Nanobody substitutions against a YabP/YqfC family sporulation protein

The surface this nanobody covers is made mostly of strands, with some adjoining loops, and it mixes hydrophobic side chains with charged and polar ones. It belongs to a YabP/YqfC family sporulation protein from Brevibacillus. Every structure here is computed, and every effect comes from comparing predicted interfaces, with nothing measured.

The target: MSNKHELIMVNRNKVQVSGVKDIVSLDDTSITLETTNGFLEVSGEKLKVTNLNLETGEVSIIGEVVEIKYLT

The starting nanobody: QVQLVESGGGLVQPGGSLRLSCAASGFTLGDYFVNWYRQVPGQGLEWVTSIWKDEPLDYADSVKGRFTVSRDNPKSTVSLQMNSLKPEDTGVYYCMALKIGGRGVQHWGQGTQVTVSS

Backbone model:
Amino acid sequence: MSNKHELIMVNRNKVQVSGVKDIVSLDDTSITLETTNGFLEVSGEKLKVTNLNLETGEVSIIGEVVEIKYLT
Amino acid sequence: QVQLVESGGGLVQPGGSLRLSCAASGFTLGDYFVNWYRQVPGQGLEWVTSIWKDEPLDYADSVKGRFTVSRDNPKSTVSLQMNSLKPEDTGVYYCMALKIGGRGVQHWGQGTQVTVSS
Repeated sequence: MSNKHELIMVNRNKVQVSGVKDIVSLDDTSITLETTNGFLEVSGEKLKVTNLNLETGEVSIIGEVVEIKYLT
Repeated sequence: QVQLVESGGGLVQPGGSLRLSCAASGFTLGDYFVNWYRQVPGQGLEWVTSIWKDEPLDYADSVKGRFTVSRDNPKSTVSLQMNSLKPEDTGVYYCMALKIGGRGVQHWGQGTQVTVSS
């Protein structure tokens, strides 16, 4: 059974993502993750990746979140 | 041949300091998102800190204010300065280099042991 993919956002300033396979691109206005359920783009300002553990597939993003979009 | 090697581990008393190094050979770290992890006995792999380009991104709460990550591009190395060490910092420390935009290309080191004990 592959890991479940979950996305939890708190106060539009923290996004917790599971089922992450890769960080495809990383920039302070846009972060793209490959997940078990597709490519996920988080857009905003002052974005940073924290609590990264690609062995467990967990990634946190902090900053000012404007849009969360699956790019399929 | 591509290789990533950690060094600088050892035995230190509580309150002491160590400086770990993560050195790349066969490639340069400039295009890589570099991460430090640790394997604490009886626990899973724990993220410690990350550095992208010349800027530390963040630190785990348990090490914030005590650990500092830095990059030396001419030497193709990343260092982790660990101050005010505690017994709970004991573990095997790994660096990992992830190529952003590299479609999952990762390089892992073999690990270096850090033991904090009186």

Residues are numbered sequentially along each chain, without an antibody numbering scheme. Each variant is made from the best design so far, which we call the parent sequence. At the outset, the model cannot place the nanobody on the target with confidence.

1. Is predicted binding better after E55L, in the binder's CDR2? Better, yes, and by a lot. A confident complex appears, with the new leucine resting against the target's D27 and D28. Glutamate would bring a negative charge to those two aspartates, so leucine probably removes a repulsion while adding some packing. E55L enters the parent sequence.

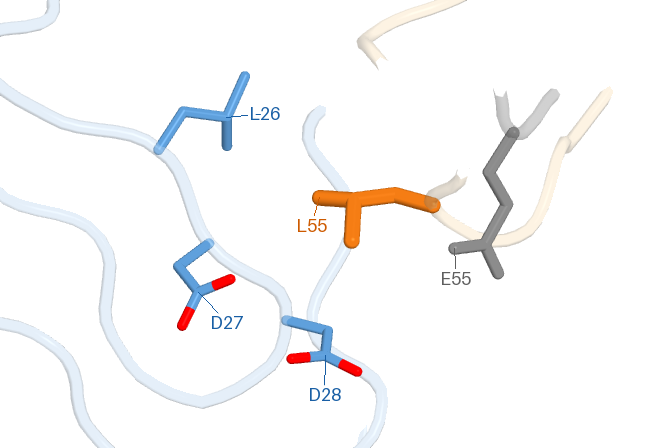
E55L beside target L26, D27 and D28, with the old binder laid onto the new pose, the old side chain gray, the new one orange and target residues blue. Each close-up shows one of several predicted models, with close polar atoms joined by dashes; the text goes by what most predictions agree on, which may be fewer bonds.

2. What does F33R, in CDR1, do to predicted affinity? It lowers it sharply. The phenylalanine lies against the target's I23, L26, V49 and L52, and with arginine the model finds no reliable placement. Those four side chains form a hydrophobic patch, where burying a charge is likely to be costly. F33 stays.

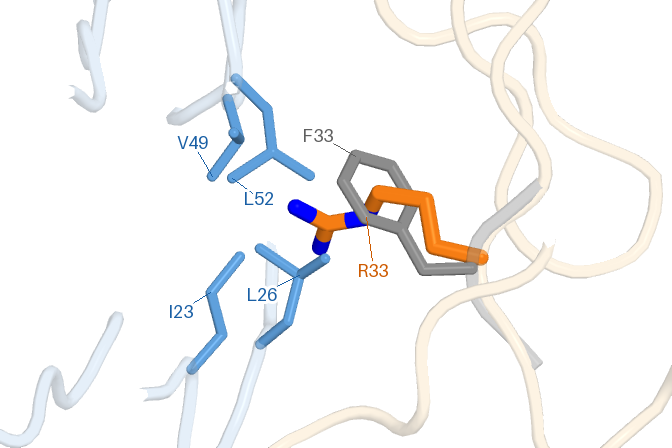
F33R among target I23, L26, V49 and L52, with the variant laid onto the earlier design's pose.

3. How would G101P, in CDR3, change the modelled interaction? It would weaken it greatly. The glycine makes a backbone-to-backbone hydrogen bond with the target's I23, whereas the proline variant cannot be docked confidently. Proline lacks an amide hydrogen and restricts the backbone, and either property could upset this pairing. We keep glycine.

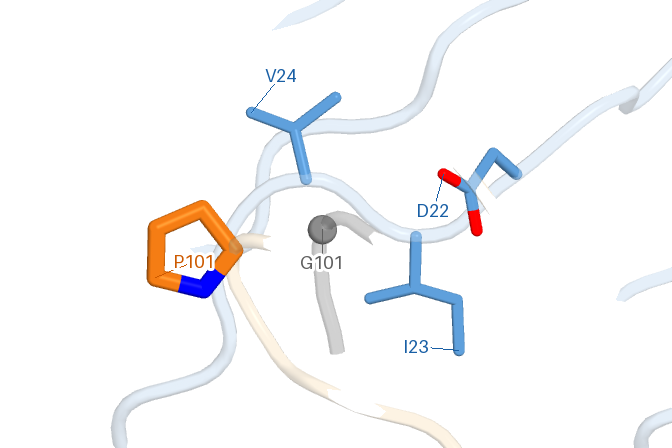
G101P near target D22, I23 and V24.

4. Should we expect I100V, also in CDR3, to boost binding? No, a decline is predicted. Isoleucine touches the target's I23, S25 and L26, while valine reaches only S25 and L26. Being one carbon shorter, it apparently leaves part of the hydrophobic patch uncovered. Isoleucine is retained.

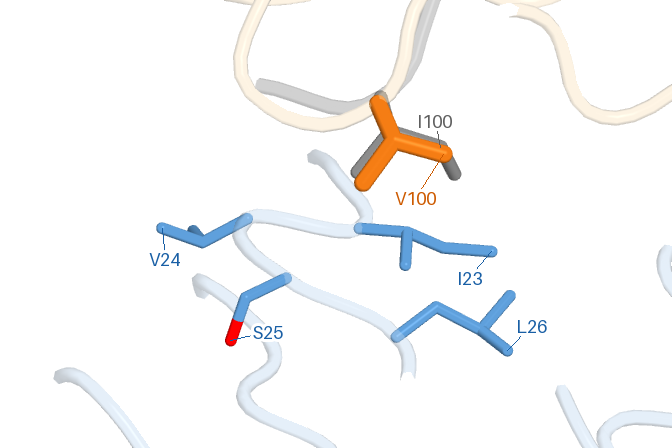
I100V against target I23, V24, S25 and L26.

5. Up, down or flat: where does G101M send predicted binding? Down, a long way. The complex becomes uncertain, and we can no longer count on the backbone bond to the target's I23. Methionine has the amide hydrogen that proline lacks, so the two results together suggest a need for glycine's small size or its unusual backbone angles. The parent sequence stands.

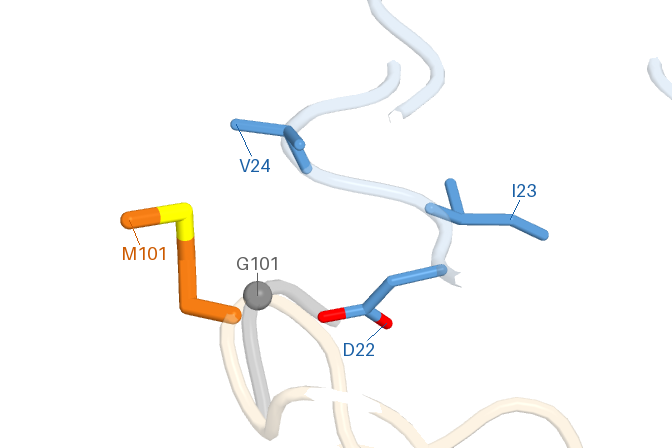
G101M near target D22, I23 and V24.

6. Does the variant with W52Y and D58E, both in CDR2, enhance binding? Yes, in the prediction it does. Tyrosine still leans on the target's L26, though it gives up tryptophan's hydrogen bond to that residue's backbone. At binder position 58, glutamate keeps aspartate's contacts with the target's K48 and T50, adds I62, and forms a salt bridge with K48. Its longer reach is a plausible benefit, but the substitutions arrive together and we cannot divide the credit. Both are carried forward.

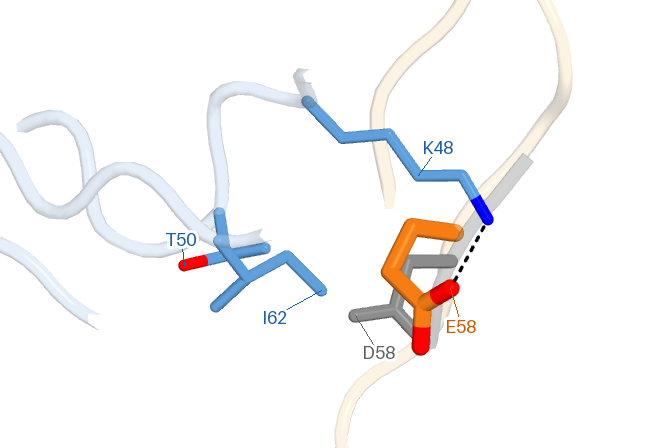
D58E with target K48, T50 and I62.

7. Is binding modelled as better after I100Y? No, it is much worse. Isoleucine's fit against the target's I23, S25 and L26 gives way to a complex the model is unsure of. Valine seemed too small here, and tyrosine's ring is probably too bulky. I100 remains.

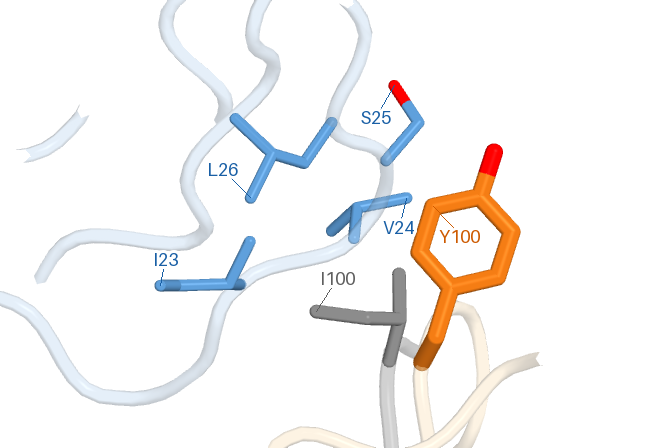
I100Y by target I23, V24, S25 and L26.

8. What does Y52H do to computed affinity? It lowers it steeply. Tyrosine covers the target's L26, but histidine leaves the nanobody without a dependable position. Since both tryptophan and tyrosine support a complex, the smaller, more polar ring may simply be a poor cover for leucine. We stay with tyrosine.

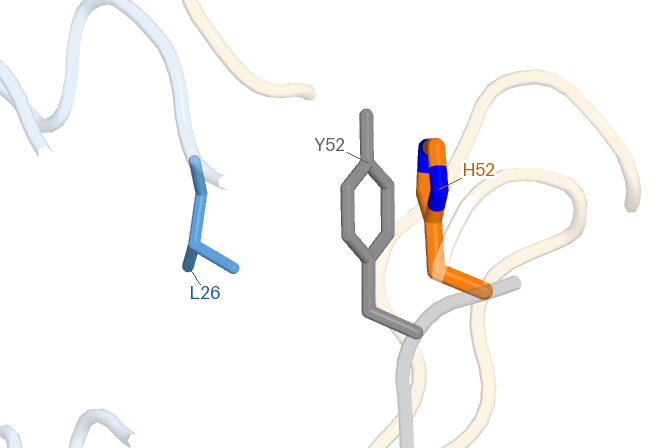
Y52H next to target L26.

9. How would P56A in CDR2, together with R103N in CDR3, change the predicted interaction? The pair would weaken it. Proline only grazes the target's D28 and K48, and alanine makes no lasting contact. Arginine has a backbone hydrogen bond to the target's D22, which asparagine hardly brushes. Losing that bond could matter, as could losing proline's stiffening of the loop, and this variant cannot separate the two. Neither is kept.

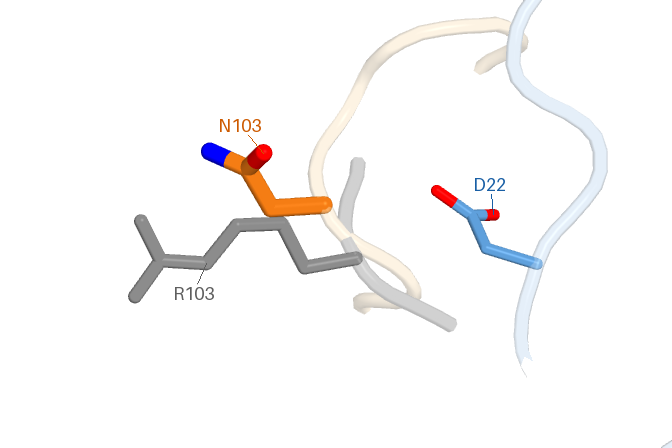
R103N near target D22.

10. Should we expect Y52I with G101K to boost binding? No, expect a large decline. The parent sequence uses these positions to cover the target's L26 and pair with the backbone of its I23, and the variant has no trustworthy pose. Replacing G101 has already proved disruptive by itself, so we learn little about isoleucine at position 52. Both are dropped.

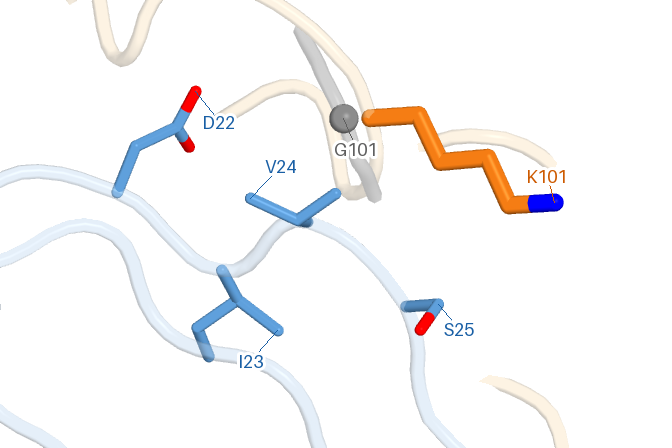
G101K near target D22, I23, V24 and S25.

11. Is predicted binding up, down or flat with I100L? Down. Leucine touches the same target residues as isoleucine: I23, S25 and L26. Elsewhere, the binder's G101 and G102 gain backbone hydrogen bonds to the target's D22, but binder L55 loses target D28 and binder E58 loses target T50. Leucine has the same volume with different branching, which may shift the nanobody toward its CDR3 contacts at the expense of CDR2. Isoleucine holds its place.

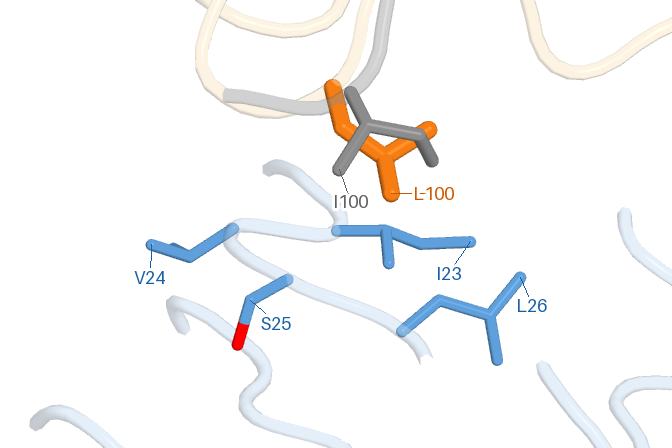
I100L against target I23, V24, S25 and L26.

12. Does combining E58S with R103K enhance binding? No, predicted binding is about the same. Serine still touches the target's K48 but loses the salt bridge and the contacts with T50 and I62. In exchange it hydrogen-bonds to the backbone of target V49, and the binder's L57 gains a backbone hydrogen bond to target K48. Lysine preserves arginine's backbone bond to target D22. Gains and losses may cancel, and the salt bridge appears replaceable. The parent sequence is unchanged.

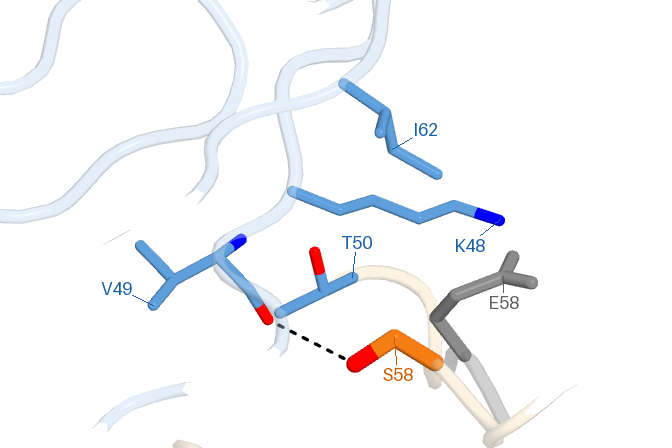
E58S with target K48, V49, T50 and I62.

13. Is computed binding better after S50A, in CDR2? Better, yes. Serine scarcely meets the target's V49 and alanine has no persistent target contact, so direct contacts do not explain the gain. The binder's L57 does pick up a backbone hydrogen bond to target K48. Removing the hydroxyl may let CDR2 settle more favorably, although that bond also appeared in the previous variant without a net gain. S50A joins the parent sequence.

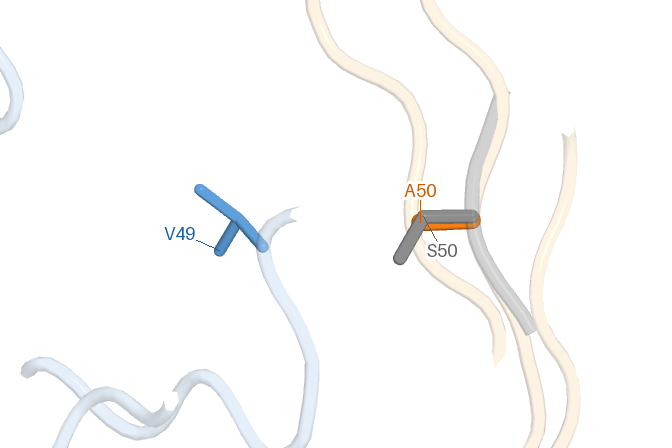
S50A near target V49.

14. What does R103Y do to predicted affinity? It leaves it essentially unchanged. Tyrosine makes the same backbone hydrogen bond to the target's D22 that arginine does. Despite the nearby aspartate, the positive charge seems to contribute little. With nothing gained, arginine stays.

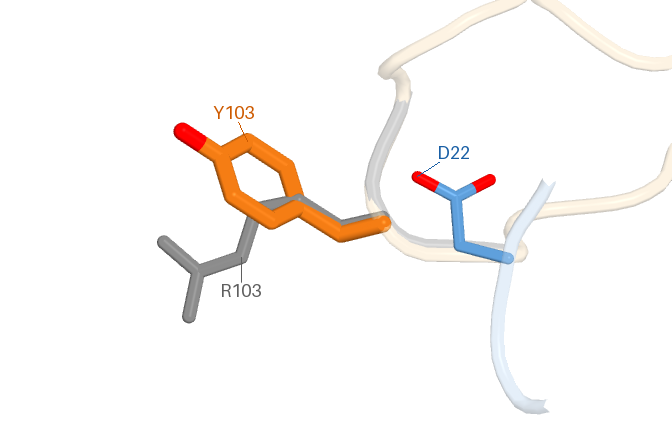
R103Y beside target D22.

15. How would R103M change the modelled interaction? It likely wouldn't change it. The backbone bond to the target's D22 survives again, now with a flexible, nonpolar side chain. That bond seems to matter more than side-chain chemistry, since it is missing only in the asparagine variant, which declined but also carried P56A. We keep R103.

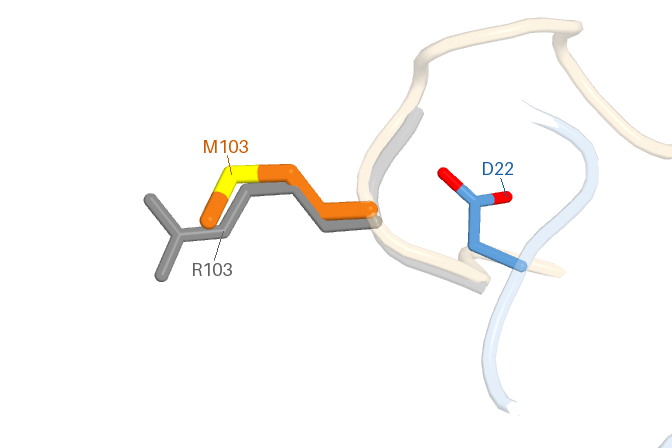
R103M beside target D22.

16. Should we expect E58D, with G102R in CDR3, to boost binding? No, the model predicts a decline. Aspartate still touches the target's K48, T50 and I62, but the salt bridge to K48 is gone. Arginine at binder position 102, like glycine, only skims the target's D22. The shorter acid may lose the bridge without the compensating bond that serine found, or the loop may miss its glycine. Neither substitution is adopted.

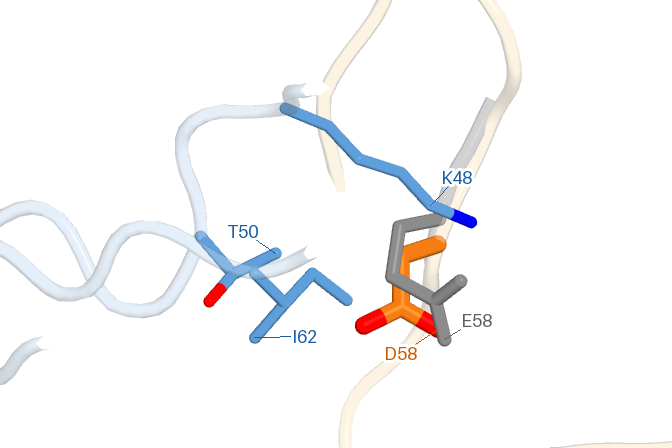
E58D with target K48, T50 and I62.

The best design overall carries S50A, W52Y, E55L and D58E. It has a confidently modelled interface, and its predicted binding is far better than that of the starting nanobody.

Its sequence: QVQLVESGGGLVQPGGSLRLSCAASGFTLGDYFVNWYRQVPGQGLEWVTAIYKDLPLEYADSVKGRFTVSRDNPKSTVSLQMNSLKPEDTGVYYCMALKIGGRGVQHWGQGTQVTVSS

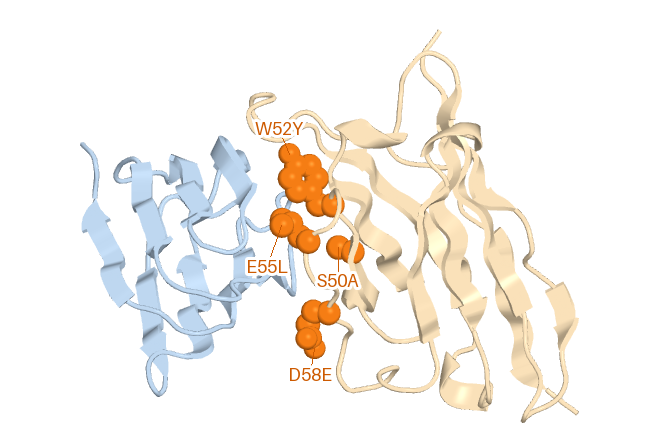
The whole final complex, with the target pale blue, the binder pale orange and the side chains that differ from the start shown as orange spheres.

So what does this target want from a binder? The predictions favor hydrophobic cover for its I23, L26, V49 and L52, supplied by the binder's F33, a large aromatic at position 52, and isoleucine at 100 in preference to valine, leucine or tyrosine. They favor uncharged leucine at binder position 55, facing the target's D27 and D28, and glycine at 101, pairing with the backbone of target I23. Alanine is preferred to serine at binder position 50. Glutamate at 58 suits the target's K48, though serine may offer an alternative, and position 103 accepts varied side chains that preserve the backbone bond to target D22.

Untested binder residues complete the modelled interface. Y37 hydrogen-bonds to the backbone of target L52, W47 lies on target T50 and N51, L98 meets target I23 and L54, and G104 and Q106 hydrogen-bond to target D22 and E55, respectively. Above all, the predictions argue against an acid facing the target's paired aspartates, a charge in its hydrophobic patch, histidine at binder position 52, a bulky ring at 100, and replacing the glycine at 101.